Target, a NIPSNAP domain-containing protein (possibly a single domain of it): MITIHLRYTIDPEQLDVFEDYARRWMGLVERFGGEHHGYFLPEESDNDEAFALFTFPSLAEYERYRRAAESDDDCAAAYRLARDTGCIRRYERRFQRPLFPRSSASRRSLAGAEADRGQLD

Starting binder, a 118-residue nanobody: EVQLVESGGGLVQAGGSLRLSCAASGSTRTADEQRWYRQAPGKQRELVASITSDGSTDYVDSVKGRFTISRDNAENTLYLQMNSLKPEDTAVYYCWDEYSGYYESFYWGQGTQVTVSS

Backbone model:
């Protein structure tokens, strides 16, 4: 399991444009086999910072998603939306190992733990 | 944090020249790709020129032969030399830096106005 942690600096006058961008990507990530954990928008503190988290089974699966997204029309449209409006001033991506809270319904299998360790270059 | 600051914009007559600069601060290495974009009022932001870390350049057809993208890695500064300027080149010009690999990020500058009078 690999979690992608996105940090954005946004134009606070274009929060509605950024929300459209975010809604598109929540659907697109899941279409390509990721699990999206949501976008977290400005509320009470800085008015220009947002975060997003999504998870893939491995870095290899994430890289397959990245290649598929390069030729997808909906992904291209989302990229153009952000580029043309300038709603995103800065964008940073980090790769992290997830540590999820335990629940009775979603305890991860031992097979999934093996997949998390099987990263290939 | 990487910050990009454009400079060198201004008012110039048609046929004139300007040199735009984009100074990067807060980076520990050269960006993997750098671009100049421009946006005229009411229009989409369009790519003007790009340069990769290996020095490969590309240009939109409307500026080929008139504009030159370059960089100074020692000064961490991107340039756009604009010659034979036309009124159609009037726009806000933005620099854009991308860092690829283990961490991926991109950064926009705030923009510099270029106005070409006829």
């Amino acid at each position: 399991m690999i979690t992608i942690h996105l940090r954005y600096t946004i134009d606070p006058e274009q929060l509605d444009v950024f929300e459209d961008y975010a809604r598109r990507w929540m659907g697109l990530v899941e279409r390509f086999g990721g699990e999206h954990h949501g976008y977290f928008l400005p509320e009470e503190s800085d008015n220009d910072e947002a975060f997003a988290l999504f998870t893939f089974p491995s870095l290899a699966e994430y890289e397959r998603y990245r290649r598929a997204a390069e030729s997808d029309d909906d992904c291209a449209a989302a990229y153009r939306l952000a580029r043309d409006t300038g709603c995103i001033r800065r964008y940073e991506r980090r790769f992290q190992r997830p540590l999820f809270p335990r629940s009775s319904a979603s305890r991860r299998s031992l097979a999934g733990a093996e997949a998390d360790r099987g990263q290939l270059d | 944090e990487v910050q990009l600051v454009e400079s060198g914009g201004g008012l110039v007559q048609a046929g004139g020249s300007l040199r735009l600069s984009c100074a990067a601060s807060g980076s520990t290495r050269t960006a993997d790709e750098q671009r100049w974009y421009r946006q005229a009022p009411g229009k989409q932001r369009e790519l003007v020129a790009s340069i990769t870390s290996d020095g490969s350049t590309d240009y939109v057809d409307s500026v080929k032969g008139r504009f030159t993208i370059s960089r100074d890695n020692a000064e961490n500064t991107l340039y756009l030399q604009m010659n034979s300027l036309k009124p159609e080149d009037t726009a806000v010009y933005y620099c854009w830096d991308e860092y690829s690999g283990y961490y991926e990020s991109f950064y926009w500058g705030q923009g510099t106005q270029v106005t070409v009078s006829s």

The site comprised an arginine-rich target strand, Arg89 to Phe95, along with nearby Arg7, Ile88 and a helix bearing Arg83 and Asp84. The nanobody's CDR3 loop ran along that strand, joined to it by backbone hydrogen bonds, while framework residues met the helix. Both chains are numbered sequentially, without an antibody scheme. All structures and binding effects here were computed, and none was measured.

## Variant 1: Ser105Ile

Ser105Ile pushed predicted binding downward. In the parent sequence, the best design so far, CDR3 Ser105 rested against target Glu92. The variant could not be placed reliably, but a branched hydrocarbon may have been a poor neighbour for that carboxylate.

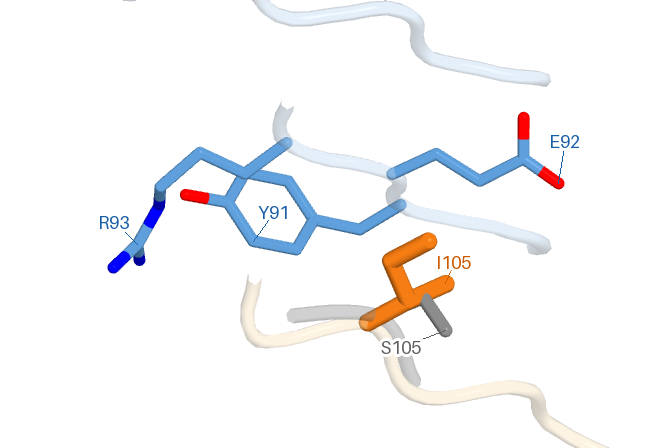
Ser105Ile laid onto the parent pose near target Tyr91, Glu92 and Arg93, with the old side chain gray, the new one orange and target residues blue. Dashes in these pictures mark polar contacts in a single prediction; the description keeps to bonds found in a majority of the models.

## Variant 2: Glu104Asn

Under Glu104Asn, computed affinity went down. CDR3 Glu104 had formed salt bridges with target Arg66 and Arg93, plus a backbone hydrogen bond with Arg93. No dependable pose emerged; short, neutral asparagine presumably gave up the charge pairing and offered little in return.

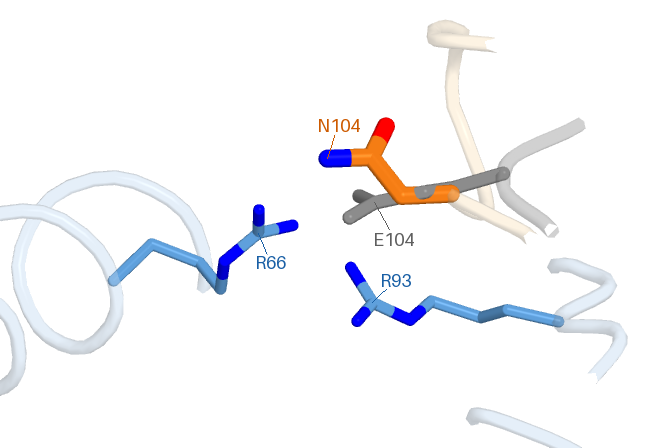
Glu104Asn laid onto the parent pose, with target Arg66 and Arg93.

## Variant 3: Tyr103Arg

Tyr103Arg made the modelled binder superior to the parent sequence. CDR3 Tyr103 had leaned on target Arg94. Arginine kept that contact and added a salt bridge with target Glu92, which may have outweighed repulsion from Arg94. The replacement was carried forward.

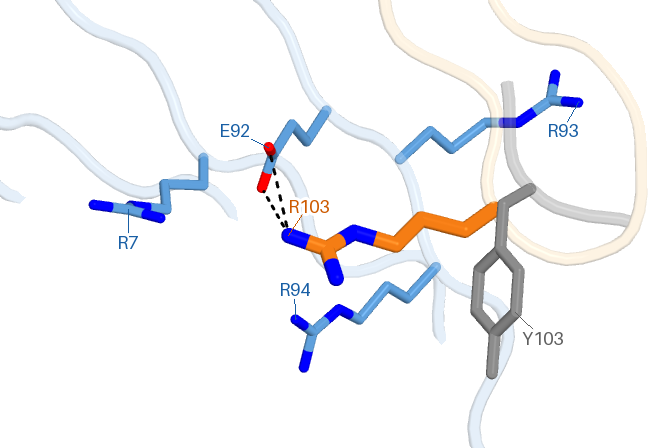
Tyr103Arg with target Arg7, Glu92, Arg93 and Arg94.

## Variant 4: Glu104Tyr

Glu104Tyr was predicted to be highly beneficial for binding. Tyrosine surrendered both of glutamate's salt bridges, kept the backbone bond and packing with target Arg93, and gained contact with target Tyr91. A broad ring against these two side chains apparently served better than an opposite charge. The parent sequence now carried Arg103 and Tyr104.

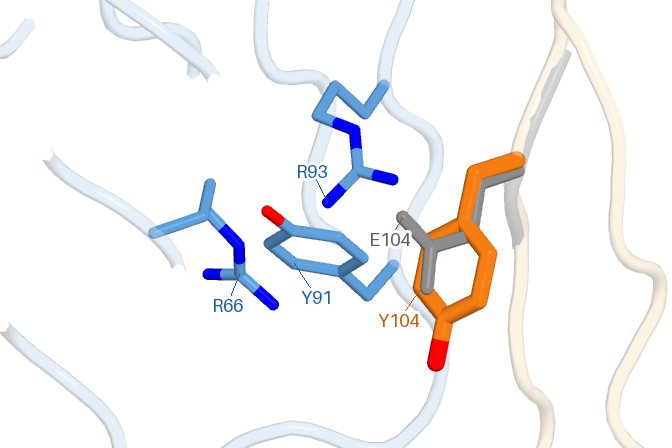
Glu104Tyr with target Arg66, Tyr91 and Arg93.

## Variant 5: Ser105Ile

Tried on the updated parent sequence, Ser105Ile drove predicted binding sharply downward. Serine had still been touching target Glu92, and isoleucine again left the pose uncertain. The new neighbours at 103 and 104 had evidently not made it acceptable.

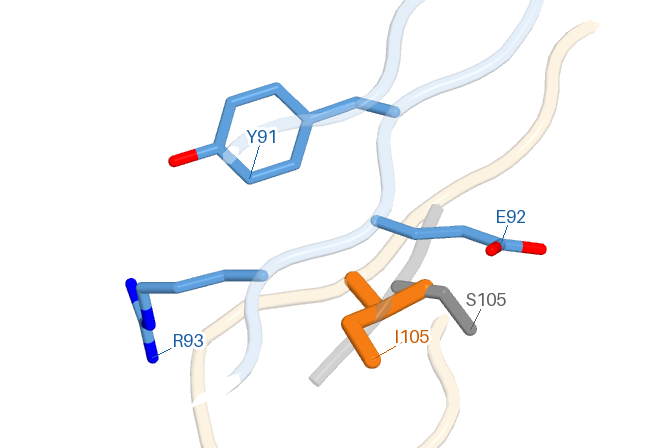
Ser105Ile laid onto the updated parent pose, with target Tyr91, Glu92 and Arg93.

## Variant 6: Tyr104Met

With Tyr104Met, computed affinity fell steeply, and no trustworthy complex resulted. Methionine is hydrophobic but flexible, and probably could not reproduce the flat surface that tyrosine presented to target Tyr91 and Arg93.

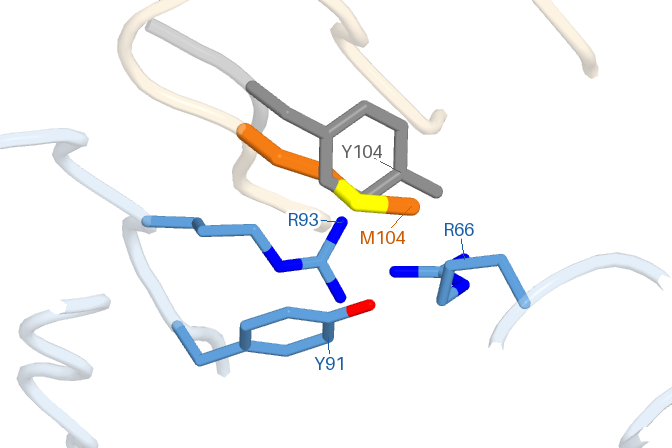
Tyr104Met with target Arg66, Tyr91 and Arg93.

## Variant 7: Ser105Leu

Ser105Leu left the binder far inferior to the parent sequence in predicted binding. Its pose was unresolved. Leucine branches farther from the backbone than isoleucine, so the shared difficulty beside target Glu92 was more likely bulk or lost polarity than branch position.

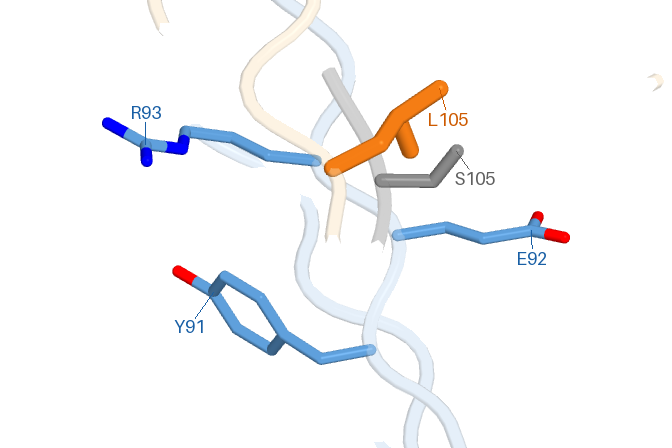
Ser105Leu with target Tyr91, Glu92 and Arg93.

## Variant 8: Arg103Lys

Arg103Lys was predicted to be very detrimental to binding. In this parent sequence, Arg103 lay near the like charge of target Arg94 and no longer showed its Glu92 salt bridge. Lysine gave no reliable pose. Its more concentrated charge may have been harder to accommodate there than arginine's delocalised one.

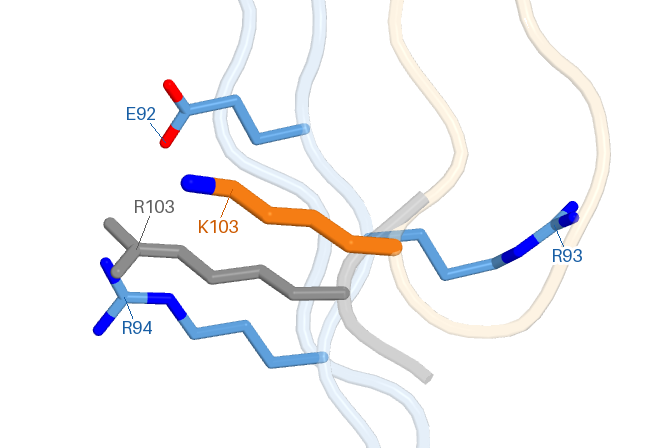
Arg103Lys with target Glu92, Arg93 and Arg94.

## Variant 9: Tyr104Ser

Tyr104Ser sent modelled binding far downward. Serine retained a hydroxyl but lacked the ring that had lain against target Tyr91 and Arg93. The binder's placement became doubtful, suggesting that a hydroxyl so close to the backbone was no substitute.

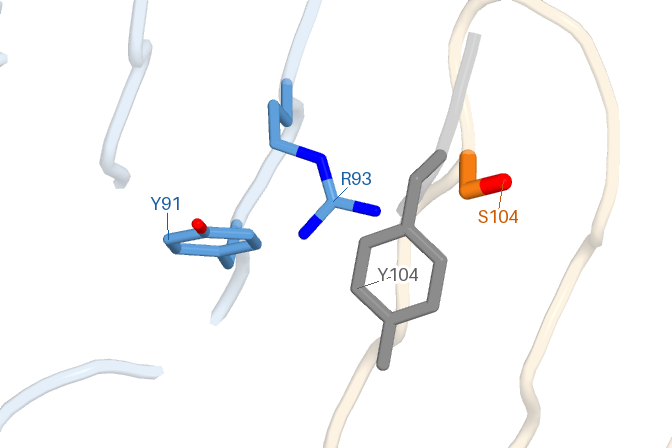
Tyr104Ser laid onto the parent pose, with target Tyr91 and Arg93.

## Variant 10: Arg103Gln

Under Arg103Gln, predicted affinity held roughly steady. Glutamine removed the like-charge encounter with target Arg94 but only grazed Arg93 and Arg94, so relief of repulsion may have offset reduced contact. Positive charge appeared dispensable here, although the parent sequence kept Arg103.

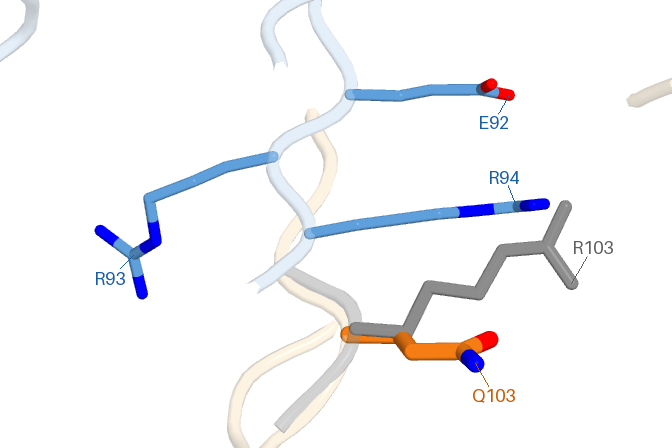
Arg103Gln with target Glu92, Arg93 and Arg94.

## Variant 11: Tyr104Phe

In computed binding, Tyr104Phe put the binder well below the parent sequence, with no credible pose. Only the hydroxyl was removed, so a ring alone seemed insufficient. Tyrosine's contacts with target Tyr91 and Arg93 included no side-chain hydrogen bond, leaving the size of the loss unexplained.

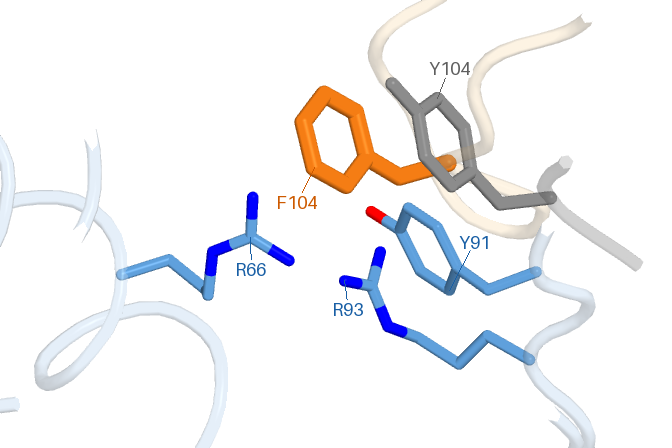
Tyr104Phe with target Arg66, Tyr91 and Arg93.

## Variant 12: Tyr107Trp

Tyr107Trp was predicted to harm binding severely. CDR3 Tyr107 had rested against target Arg90 and hydrogen-bonded to Glu92. The variant's position was uncertain, but the larger indole may have fitted poorly between these charged residues.

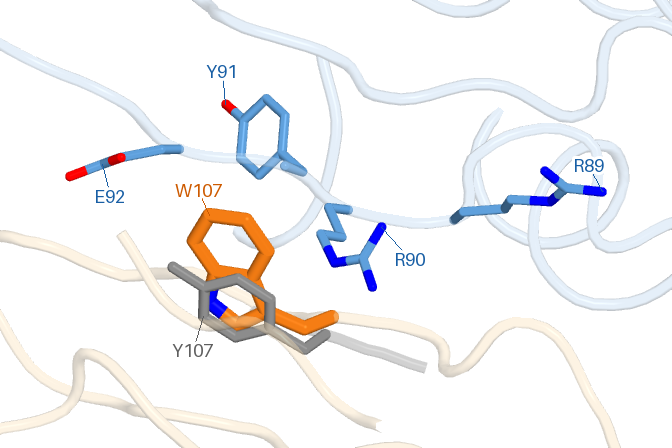
Tyr107Trp with target Arg89, Arg90, Tyr91 and Glu92.

## Variant 13: Ser105Glu

Ser105Glu pulled predicted binding steeply downward and yielded no settled pose. Glutamate would have brought a negative charge beside target Glu92. Since hydrophobic replacements also fared badly, the simplest common inference was that position 105 needed to stay small.

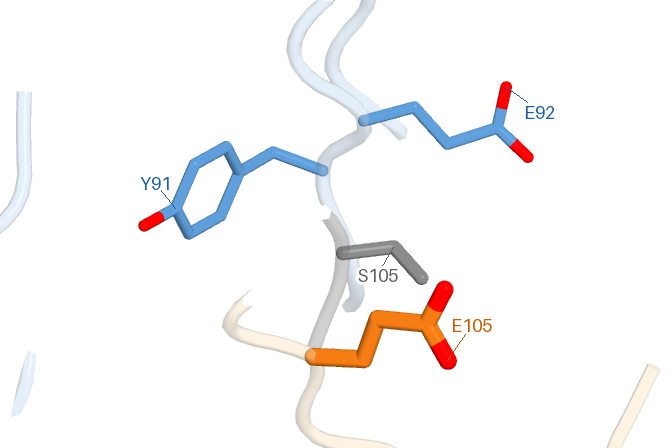
Ser105Glu with target Tyr91 and Glu92.

## Variant 14: Tyr102Arg

With Tyr102Arg, modelled affinity dropped greatly. CDR3 Tyr102 had packed against target Phe95, whereas arginine merely brushed Phe95 and Arg93. A backbone hydrogen bond between framework Arg45 and target Asp84 also disappeared. Losing the aromatic pairing may have unsettled the wider interface.

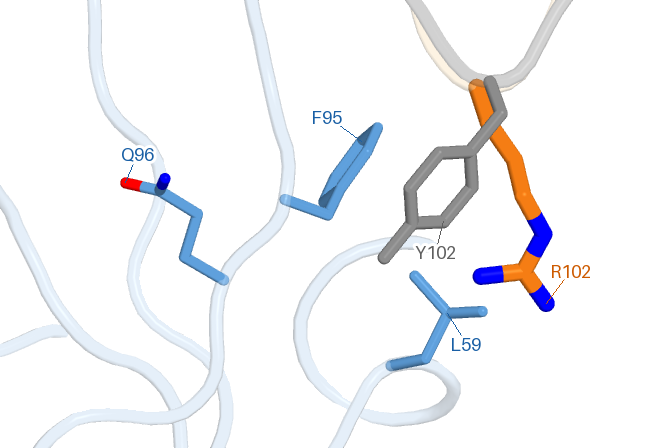
Tyr102Arg with target Leu59, Phe95 and Gln96.

## Variant 15: Tyr104Asn

Tyr104Asn made the binder much weaker than the parent sequence in the prediction. As when it replaced glutamate, asparagine gave no convincing pose. Its small amide probably could not cover target Tyr91 and Arg93 as tyrosine had.

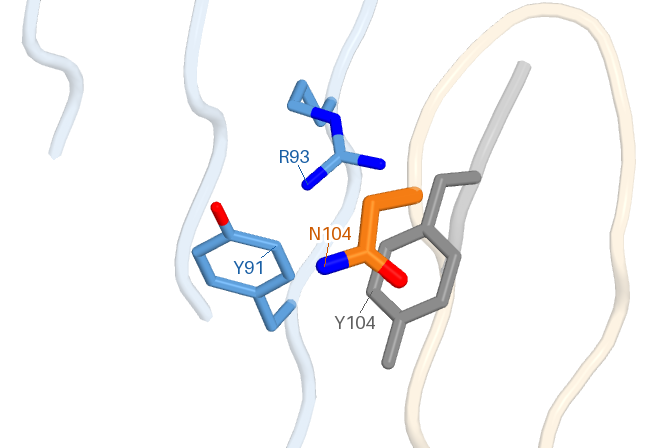
Tyr104Asn laid onto the parent pose, with target Tyr91 and Arg93.

## Variant 16: Phe106Tyr

Phe106Tyr was computed to be strongly detrimental to binding. CDR3 Phe106 had nestled against target Ile88 and Tyr91 and shared a backbone hydrogen bond with Tyr91. The variant could not be positioned with assurance; the added hydroxyl may have crowded this largely nonpolar patch or lacked a partner there.

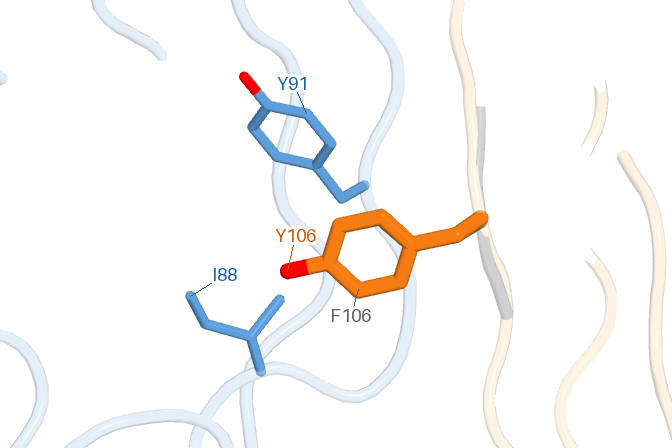
Phe106Tyr with target Ile88 and Tyr91.

## Variant 17: Tyr107Gln

Tyr107Gln moved predicted binding upward. Glutamine kept contact with target Arg90 and exchanged tyrosine's hydrogen bond to Glu92 for one to Arg90. A slim, flexible amide apparently suited this charged spot better than either ring tried. The replacement was kept.

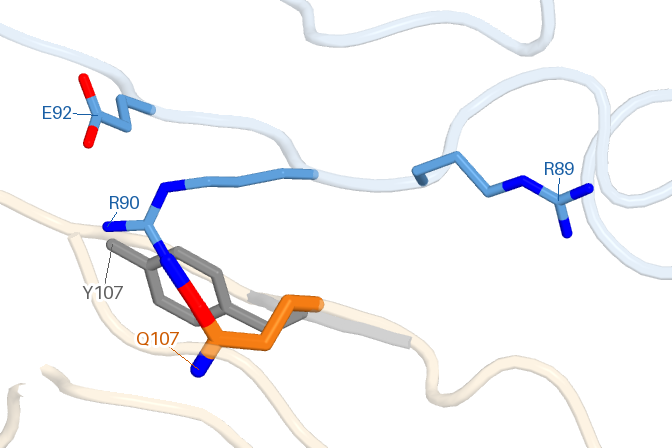
Tyr107Gln with target Arg89, Arg90 and Glu92.

## The resulting design

The best design combined Tyr103Arg, Glu104Tyr and Tyr107Gln. It was predicted to bind far better than the starting nanobody, and its modelled interface was well defined.

Final sequence: EVQLVESGGGLVQAGGSLRLSCAASGSTRTADEQRWYRQAPGKQRELVASITSDGSTDYVDSVKGRFTISRDNAENTLYLQMNSLKPEDTAVYYCWDEYSGYRYSFQWGQGTQVTVSS

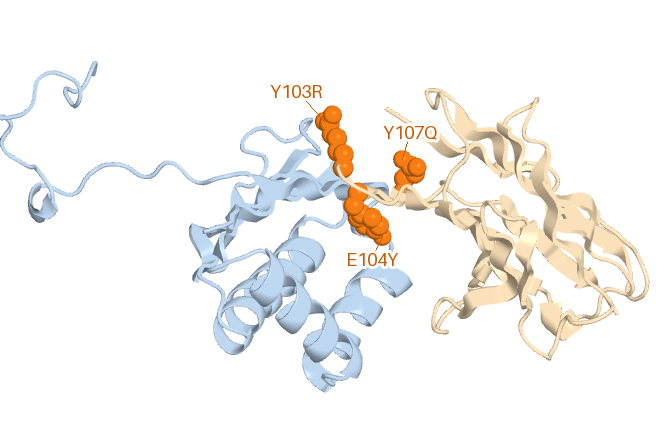
The whole final complex, with the target pale blue, the binder pale orange and the side chains changed from the start as orange spheres.

## What this target wants from a binder

The predictions favored a CDR3 paired along the target strand, with backbone hydrogen bonds from binder residues 104, 106 and 108 to target Arg93, Tyr91 and Arg89. The preferred side chains were tyrosine at 104 against target Tyr91 and Arg93, small serine at 105 beside Glu92, phenylalanine at 106 against Ile88 and Tyr91, and glutamine at 107 bonding to Arg90. Position 103 accepted arginine or glutamine, while 102 did better with tyrosine than arginine.

The framework contributed further contacts, none tested by replacement. Binder Glu1 formed salt bridges with target Arg7 and Arg90, and Val2 made a backbone hydrogen bond to Arg90. Binder Gln39, Gln44, Arg45 and Trp108 engaged the target helix at Arg83 and Asp84.

The predictions argued against larger side chains at 105, lysine at 103, tryptophan at 107, and even the one-hydroxyl changes Tyr104Phe and Phe106Tyr. Despite the target's many arginines, the largest computed gain came from trading an acidic residue for tyrosine, suggesting that close fit along the strand can matter more than opposite charge.